The target is a DUF218 domain-containing protein from Actinomycetota.

Target sequence: MRVVGPLIIISLMYGCINLTQVWWVGRSDQARAVDAIVVLGVAQYDGRPSPQLRARLDHALELWQEGLSPLVITTGGNQPGDRFTEAETSANYLIEGLVGVAVPVESIVQENSGSTTRESLIGVRNIMQDRGLHSVLIVTDPYHSLRSRLIAQDLGLVAYISPTRTSPLRGSSEVSRHVREALGIAVAHLIGFANLERLNK

Starting minibinder sequence: DDDDLLTKAYPTLSYLKDGKYEIQYYMKIYRFDENGNPVYAGILRMTKDGDKLKLEAMYFDDSITERQKERRRELLKEYVQ

Co-folded model of the target and the binder:
Amino acid sequence: MRVVGPLIIISLMYGCINLTQVWWVGRSDQARAVDAIVVLGVAQYDGRPSPQLRARLDHALELWQEGLSPLVITTGGNQPGDRFTEAETSANYLIEGLVGVAVPVESIVQENSGSTTRESLIGVRNIMQDRGLHSVLIVTDPYHSLRSRLIAQDLGLVAYISPTRTSPLRGSSEVSRHVREALGIAVAHLIGFANLERLNK
Amino acid sequence: DDDDLLTKAYPTLSYLKDGKYEIQYYMKIYRFDENGNPVYAGILRMTKDGDKLKLEAMYFDDSITERQKERRRELLKEYVQ
Repeated sequence: MRVVGPLIIISLMYGCINLTQVWWVGRSDQARAVDAIVVLGVAQYDGRPSPQLRARLDHALELWQEGLSPLVITTGGNQPGDRFTEAETSANYLIEGLVGVAVPVESIVQENSGSTTRESLIGVRNIMQDRGLHSVLIVTDPYHSLRSRLIAQDLGLVAYISPTRTSPLRGSSEVSRHVREALGIAVAHLIGFANLERLNK
Repeated sequence: DDDDLLTKAYPTLSYLKDGKYEIQYYMKIYRFDENGNPVYAGILRMTKDGDKLKLEAMYFDDSITERQKERRRELLKEYVQ
């Protein structure tokens, strides 16, 4: 069939466009005054952040020190069997900045139940709605920034990103994560983020 | 009562689900290395049960002695209002 060749080419161009957007957004920084800084969770070990999570948290402290938001929301639940969530690990790291800078306890809210980025951002939206707030600055790794912003926007938030620059994720693992994010976004453009989440569960 | 651990306790606000929030109380524990720098050594999470705190989860790293762990459990009893 003569239509197969053009369809393959269109699909490859679409994939390349999505990958370029993931890369480009991950290299941009939209830091600005917002209603809340949101730190997306990633692995923790017995209440201690992984090196990747620590990179996100250190960046969030920098943004806090710049006075960009009166509120910090930490996100992420636990794996089965874990005693501590990503969100509580993150909050406890931010509250106890032993090197002289800390986020006050009254300025932090933990979102402890989300097991996916979308579930966590639904929790963030609900916290924001309870307070009449609208804008978020999302802190995550570069590869994850575009999808995180798109999900938050789909949920009705005014979403900006400020990715880490110090993530230990480098080389082929970093490339793999960018490709995976681009594929996910490509599918989400067709069926929506809620349906993408169902397919990945 | 000769204890060289740094212990810090504080409440946090946790969003559970569907508009419900909980105050969770933490006790974060540090030991000091050879250079005097604090090193994370453990954490306890508590919730309020009446006028007492109920221990919900704890972690102590392997460097913490059984005597030091018991000392921290006794401190938990002192947070009763």

All structures and binding effects here are computed rather than measured, and may be mistaken.

## Round 1

Binder lysine 28 goes to serine and methionine 58 to glutamate. Lys28 hydrogen-bonds to the backbone of target Asn92 and rests against Glu96, while the Met58 backbone bonds to target Arg83.

The variant is expected to be a weaker binder. Ser28 keeps only the Glu96 contact. Glu58 forms a salt bridge with Arg83 but sits near target Asp46, and binder Ala57 and Tyr59 lose their contact with target Phe84. The shorter reach at 28 and charge repulsion in this pose may both contribute.

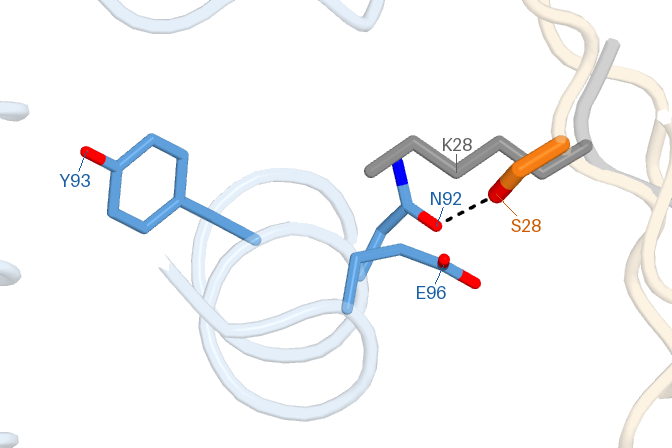
Lysine 28 (gray) to serine (orange), with target Asn92, Tyr93 and Glu96 in blue. Here and below, any dashes link polar atoms that lie close in one sampled model; the description keeps to bonds found in a majority of the models.

## Round 2

Lysine 28 to serine and methionine 58 to glutamate return, joined by leucine 53 to isoleucine. In the parent sequence, Lys28 meets target Asn92 and Glu96, Met58 meets target Arg83, and Leu53 has no lasting contact.

The set is predicted to be strongly deleterious. Ser28 hydrogen-bonds to Asn92 and Glu96, and Glu58 again pairs with Arg83 near target Asp46. Only Ile53 distinguishes this from round 1, yet it stays off the interface, so direct contacts do not explain the larger drop.

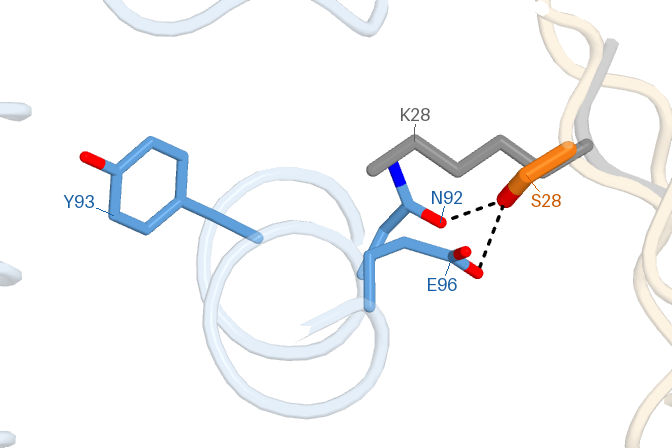
Lysine 28 to serine, beside target Asn92, Tyr93 and Glu96.

## Round 3

The binder mutations are serine 14 to glutamine and glutamine 24 to leucine. Ser14 hydrogen-bonds to target Asn112, and Gln24 grazes target Glu88, Gln110 and Asn112.

This design is expected to be a stronger binder and becomes the parent sequence. Gln14 keeps the bond and also lies against Asn112, while Leu24 remains peripheral. The added contact or a steadier second strand could be responsible, but the mutations cannot be separated.

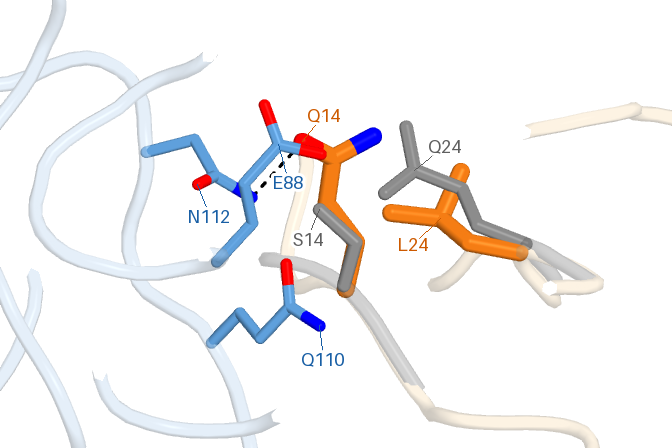
Serine 14 to glutamine and glutamine 24 to leucine, with target Glu88, Gln110 and Asn112.

## Round 4

Binder leucine 24 and tyrosine 26 both change to asparagine. Leu24 brushes target Gln110 and Asn112. Tyr26 hydrogen-bonds to target Glu88 and Gln110 and lies across Glu88 and Asn92.

A much weaker binder is expected. Asn24 remains marginal, Asn26 retains only the Glu88 bond, and binder Tyr10 and Ile43 also lose Asn92. The tyrosine ring probably supports a cluster around Asn92 that a small amide cannot.

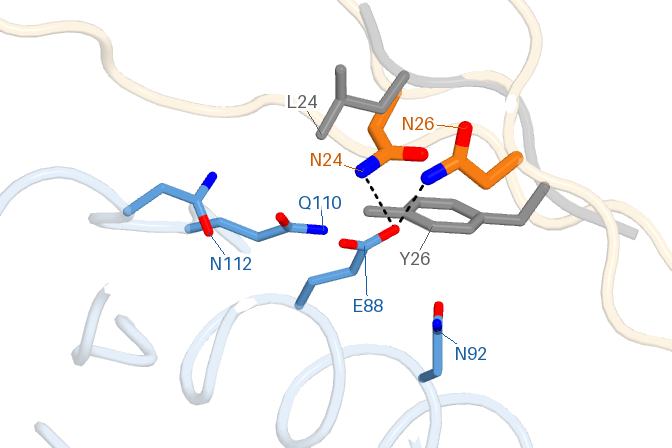
Tyrosine 26 and leucine 24 to asparagine, with target Glu88, Asn92, Gln110 and Asn112.

## Round 5

This round takes binder leucine 24 to threonine and arginine 45 to leucine. Leu24 skims target Gln110 and Asn112, and Arg45 forms a salt bridge with target Glu88.

The pair is predicted to be highly deleterious, and the binder can no longer be placed reliably. Leucine cannot pair with an acid, which is a plausible cause, though Thr24 may contribute.

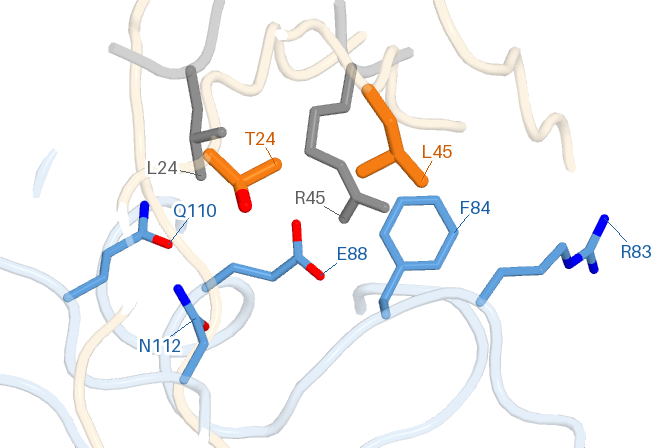
Arginine 45 to leucine and leucine 24 to threonine, overlaid on the parent pose near target Phe84, Glu88 and Gln110.

## Round 6

Binder tyrosine 21 goes to serine, isoleucine 43 to tryptophan and tyrosine 59 to histidine. Tyr21 touches target Val109 and bonds to Asp130, Ile43 sits against target Phe84 and Asn92, and Tyr59 covers target Asp46 and Phe84.

The result is expected to be a far weaker binder. There is no trustworthy complex to inspect. Serine may fall short of Asp130, while tryptophan and histidine may spoil the fit around Phe84.

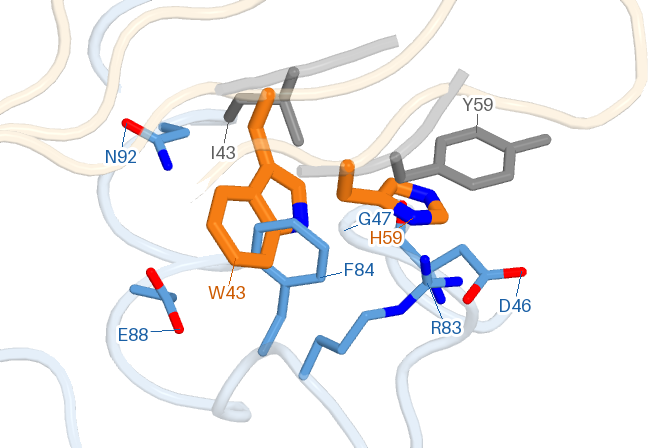
Isoleucine 43 to tryptophan and tyrosine 59 to histidine, overlaid on the parent pose near target Asp46, Phe84 and Asn92.

## Round 7

Binder tyrosine 10 changes to threonine and tyrosine 40 to glutamate. Tyr10 bonds to target Asn92 and lies over it, Ile95 and Val105. Tyr40 bonds to the backbone of target Asp46 and leans on Arg48.

These mutations are predicted to be strongly deleterious, leaving the binding mode unresolved. Threonine is probably too small to cover the hydrophobic patch, and glutamate could bring negative charge near Asp46.

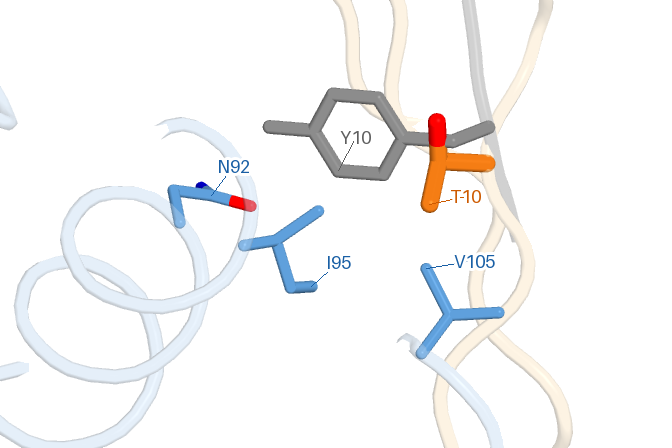
Tyrosine 10 to threonine, with target Asn92, Ile95 and Val105.

## Round 8

The binder takes lysine 8 to glutamate and threonine 12 to leucine. Lys8 has no persistent contact in the parent sequence, and Thr12 hydrogen-bonds to target Gln110.

The change is predicted to be roughly neutral and is not kept. Leu12 gives up the bond but reaches target Ala91, Ile95 and Val105, while binder Tyr30 loses its bond to target Glu96. New hydrophobic contact may offset the polar losses.

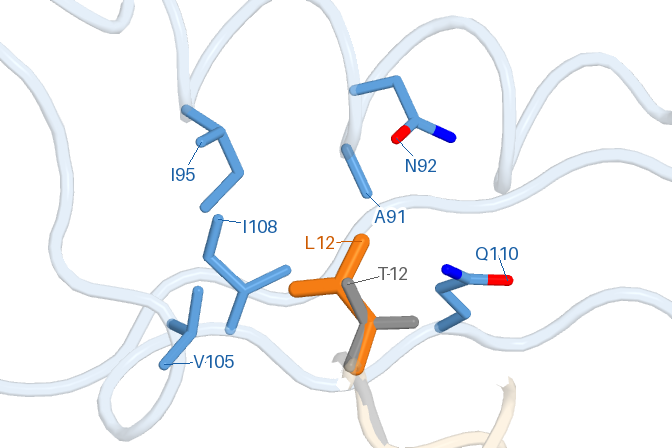
Threonine 12 to leucine, with target Ala91, Ile95, Val105 and Gln110.

## Round 9

Binder lysine 28 goes to methionine and methionine 58 to glutamine. In the parent sequence, Lys28 forms a salt bridge with target Glu96, and the Met58 backbone bonds to target Arg83.

A weaker binder is expected. Met28 touches target Asn92 but cannot replace the charge pair. Gln58 bonds to Arg83 and contacts target Phe84, while binder Gln14 and Tyr40 lose their hydrogen bonds. As in rounds 1 and 2, losing lysine is a likely cost, but position 58 changes alongside it each time.

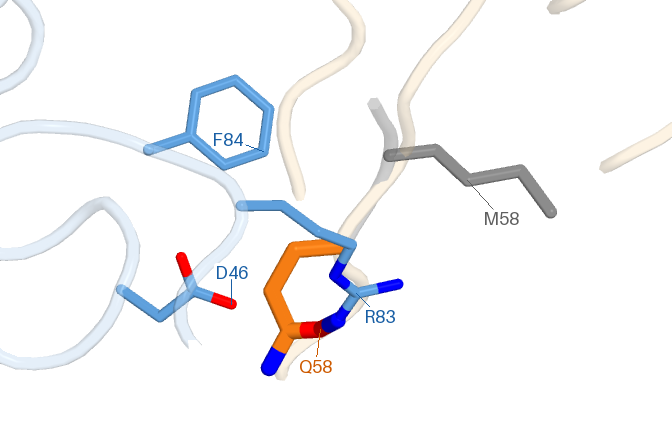
Methionine 58 to glutamine, with target Asp46, Arg83 and Phe84.

## Round 10

Here binder tyrosine 15 changes to phenylalanine and tyrosine 59 to histidine. Tyr15 pairs backbone to backbone with target Gln110 and rests on Asn126 and Ile127. Tyr59 contacts target Asp46 and Phe84.

Together they are predicted to be severely deleterious, and no dependable pose emerges. Phenylalanine keeps the ring and should allow backbone pairing, so suspicion falls on the smaller, more polar His59, shared with round 6. A role for the Tyr15 hydroxyl remains possible.

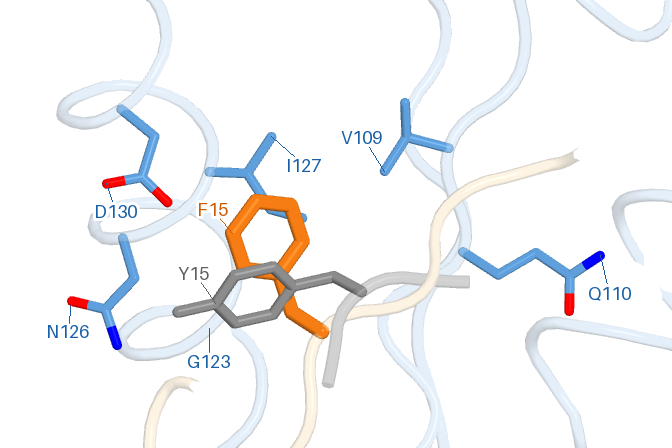
Tyrosine 15 to phenylalanine, with target Gln110, Gly123, Asn126 and Ile127.

## Round 11

The binder mutations are threonine 7 to isoleucine, isoleucine 43 to threonine and aspartate 49 to tyrosine. Only Ile43 consistently touches the target, at Phe84 and Asn92.

This variant is expected to be a much weaker binder, and its placement is uncertain. Threonine probably offers Phe84 too little nonpolar surface. With round 6, this suggests that position 43 suits a medium-sized hydrophobic residue, although neither round isolates it.

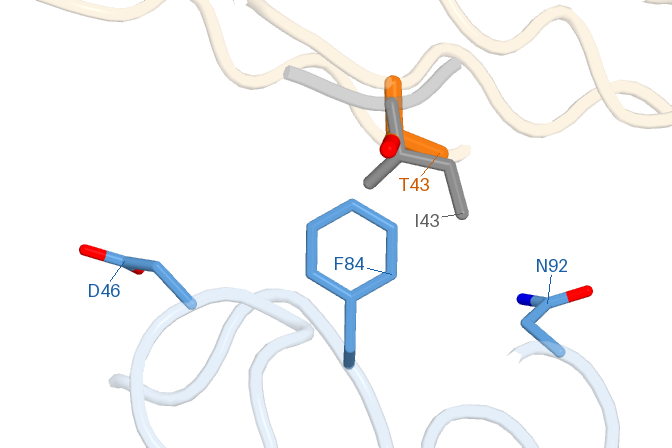
Isoleucine 43 to threonine, with target Asp46, Phe84 and Asn92.

## Round 12

Binder glutamine 14 returns to serine, and arginine 72 goes to leucine. Gln14 bonds to and lies against target Asn112, while Arg72, in the helix, has no stable target contact.

The pair is predicted to be beneficial and enters the parent sequence. Ser14 keeps just the hydrogen bond, and Leu72 stays off the interface, so the contacts do not explain the gain. Leu72 might stabilize the binder's fold, and Gln14 is evidently dispensable here.

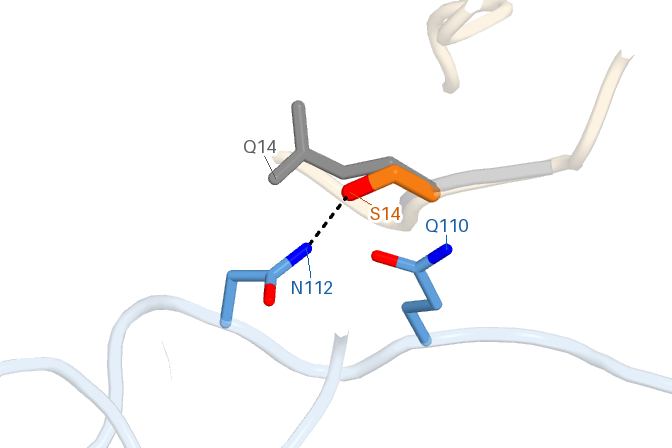
Glutamine 14 to serine, with target Gln110 and Asn112.

## Round 13

Binder threonine 12 goes to methionine, leucine 24 to glutamate and tyrosine 59 to lysine. Thr12 bonds to target Gln110, and Leu24 grazes target Gln110 and Asn112. Tyr59 covers target Asp46 and Phe84 and bonds to Arg48.

The combination is predicted to be strongly deleterious, with no credible docked structure. Loss of the ring beside Phe84 may matter, and Glu24 could repel nearby target Glu88.

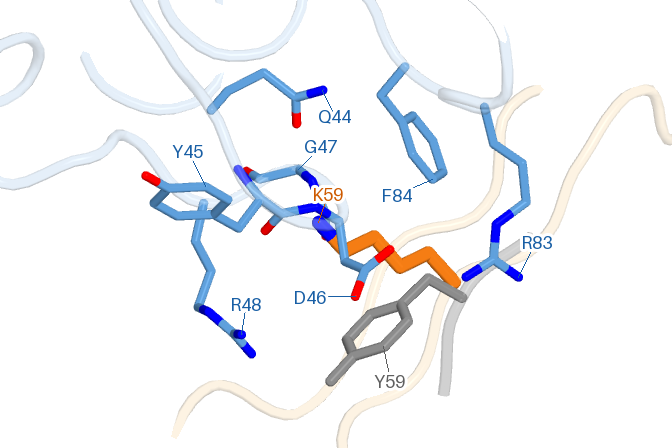
Tyrosine 59 to lysine, overlaid on the parent pose near target Asp46, Arg48 and Phe84.

## Round 14

This round changes binder leucine 13 to phenylalanine, leucine 24 to lysine and alanine 57 to tyrosine. The Leu13 backbone pairs with that of target Gln110, Leu24 lightly meets target Gln110 and Asn112, and Ala57 touches target Phe84.

A far weaker binder is expected. Phe13 preserves the pairing, and Lys24 only brushes target Glu88. Tyr57 bonds to target Arg83 and contacts Phe84, which binder Tyr59 now loses. The new ring may crowd out its neighbor, though the other mutations could share the blame.

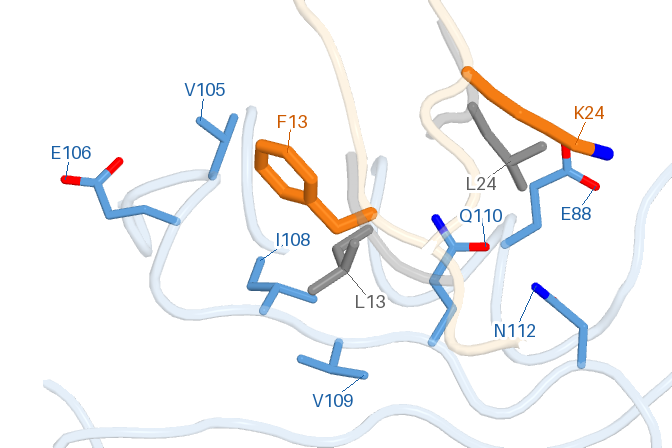
Leucine 13 to phenylalanine and leucine 24 to lysine, with target Glu88, Val109, Gln110 and Asn112.

## Round 15

Binder threonine 12 goes to serine, leucine 16 to asparagine and methionine 58 to glutamate. Thr12 bonds to target Gln110, Leu16 skims target Ser113, and the Met58 backbone bonds to target Arg83.

The design is expected to be a stronger binder, and all three mutations are kept. Ser12 and Glu58 preserve the existing bonds, and Asn16 grazes target Asn112 and Ser113. Binder Tyr15 gains backbone pairing with both, so a longer strand pairing may explain the gain, though no single mutation can be credited. Glu58 shows no close approach to target Asp46 here, unlike in rounds 1 and 2, suggesting that its effect depends on context.

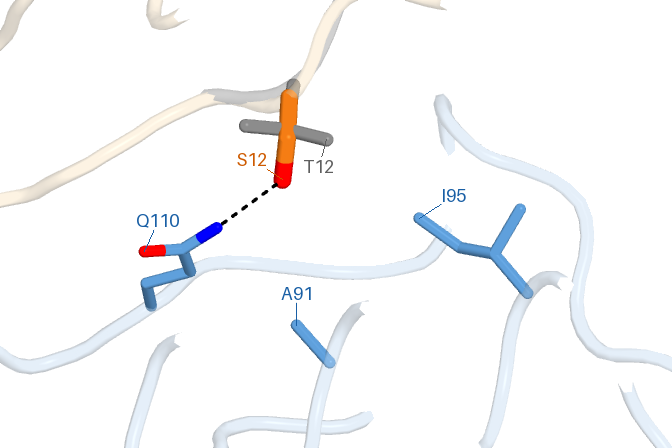
Threonine 12 to serine, with target Ala91, Ile95 and Gln110.

## The resulting design

The round 15 design is the best overall and is expected to be a much stronger binder than the start. It differs by Ser12, Asn16, Leu24, Glu58 and Leu72.

Final sequence: DDDDLLTKAYPSLSYNKDGKYEILYYMKIYRFDENGNPVYAGILRMTKDGDKLKLEAEYFDDSITERQKERLRELLKEYVQ

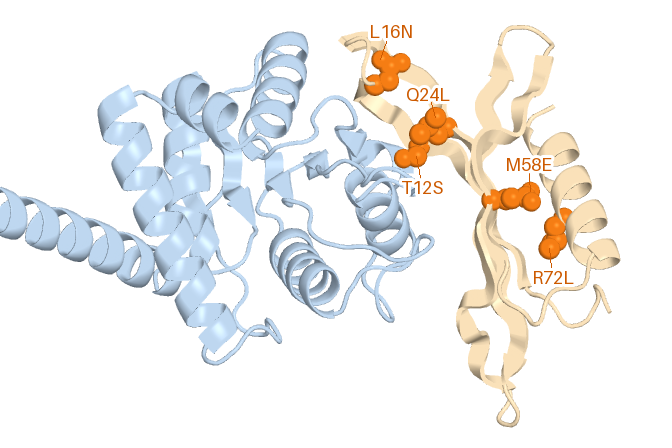
The final complex, with the target pale blue, the binder pale orange and side chains that differ from the start as orange spheres.

## What the target wants

The predictions favor a binder strand whose backbone, at positions 13 and 15, pairs with target Gln110, Asn112 and Ser113. Small hydroxyl side chains at binder positions 12 and 14 suffice for the flanking hydrogen bonds.

Binder tyrosines supply both broad contact and polar bonds: Tyr10 at target Asn92, Ile95 and Val105; Tyr15 and Tyr21 along the target helix bearing Asn126, Ile127 and Asp130; Tyr26 at target Glu88 and Asn92; Tyr30 at target Glu96; and Tyr40 at target Asp46 and Arg48. Target Phe84 is best enclosed by the binder's medium-sized Ile43, small Ala57 and aromatic Tyr59. Long, positive side chains at binder positions 28 and 45 complement target Glu96 and Glu88, and leucine is favored at peripheral position 24.

Since the mutations come in groups, individual preferences remain inferences. With that caveat, the predictions argue against shrinking the interface tyrosines, removing either positive charge, or crowding or thinning the side chains around target Phe84.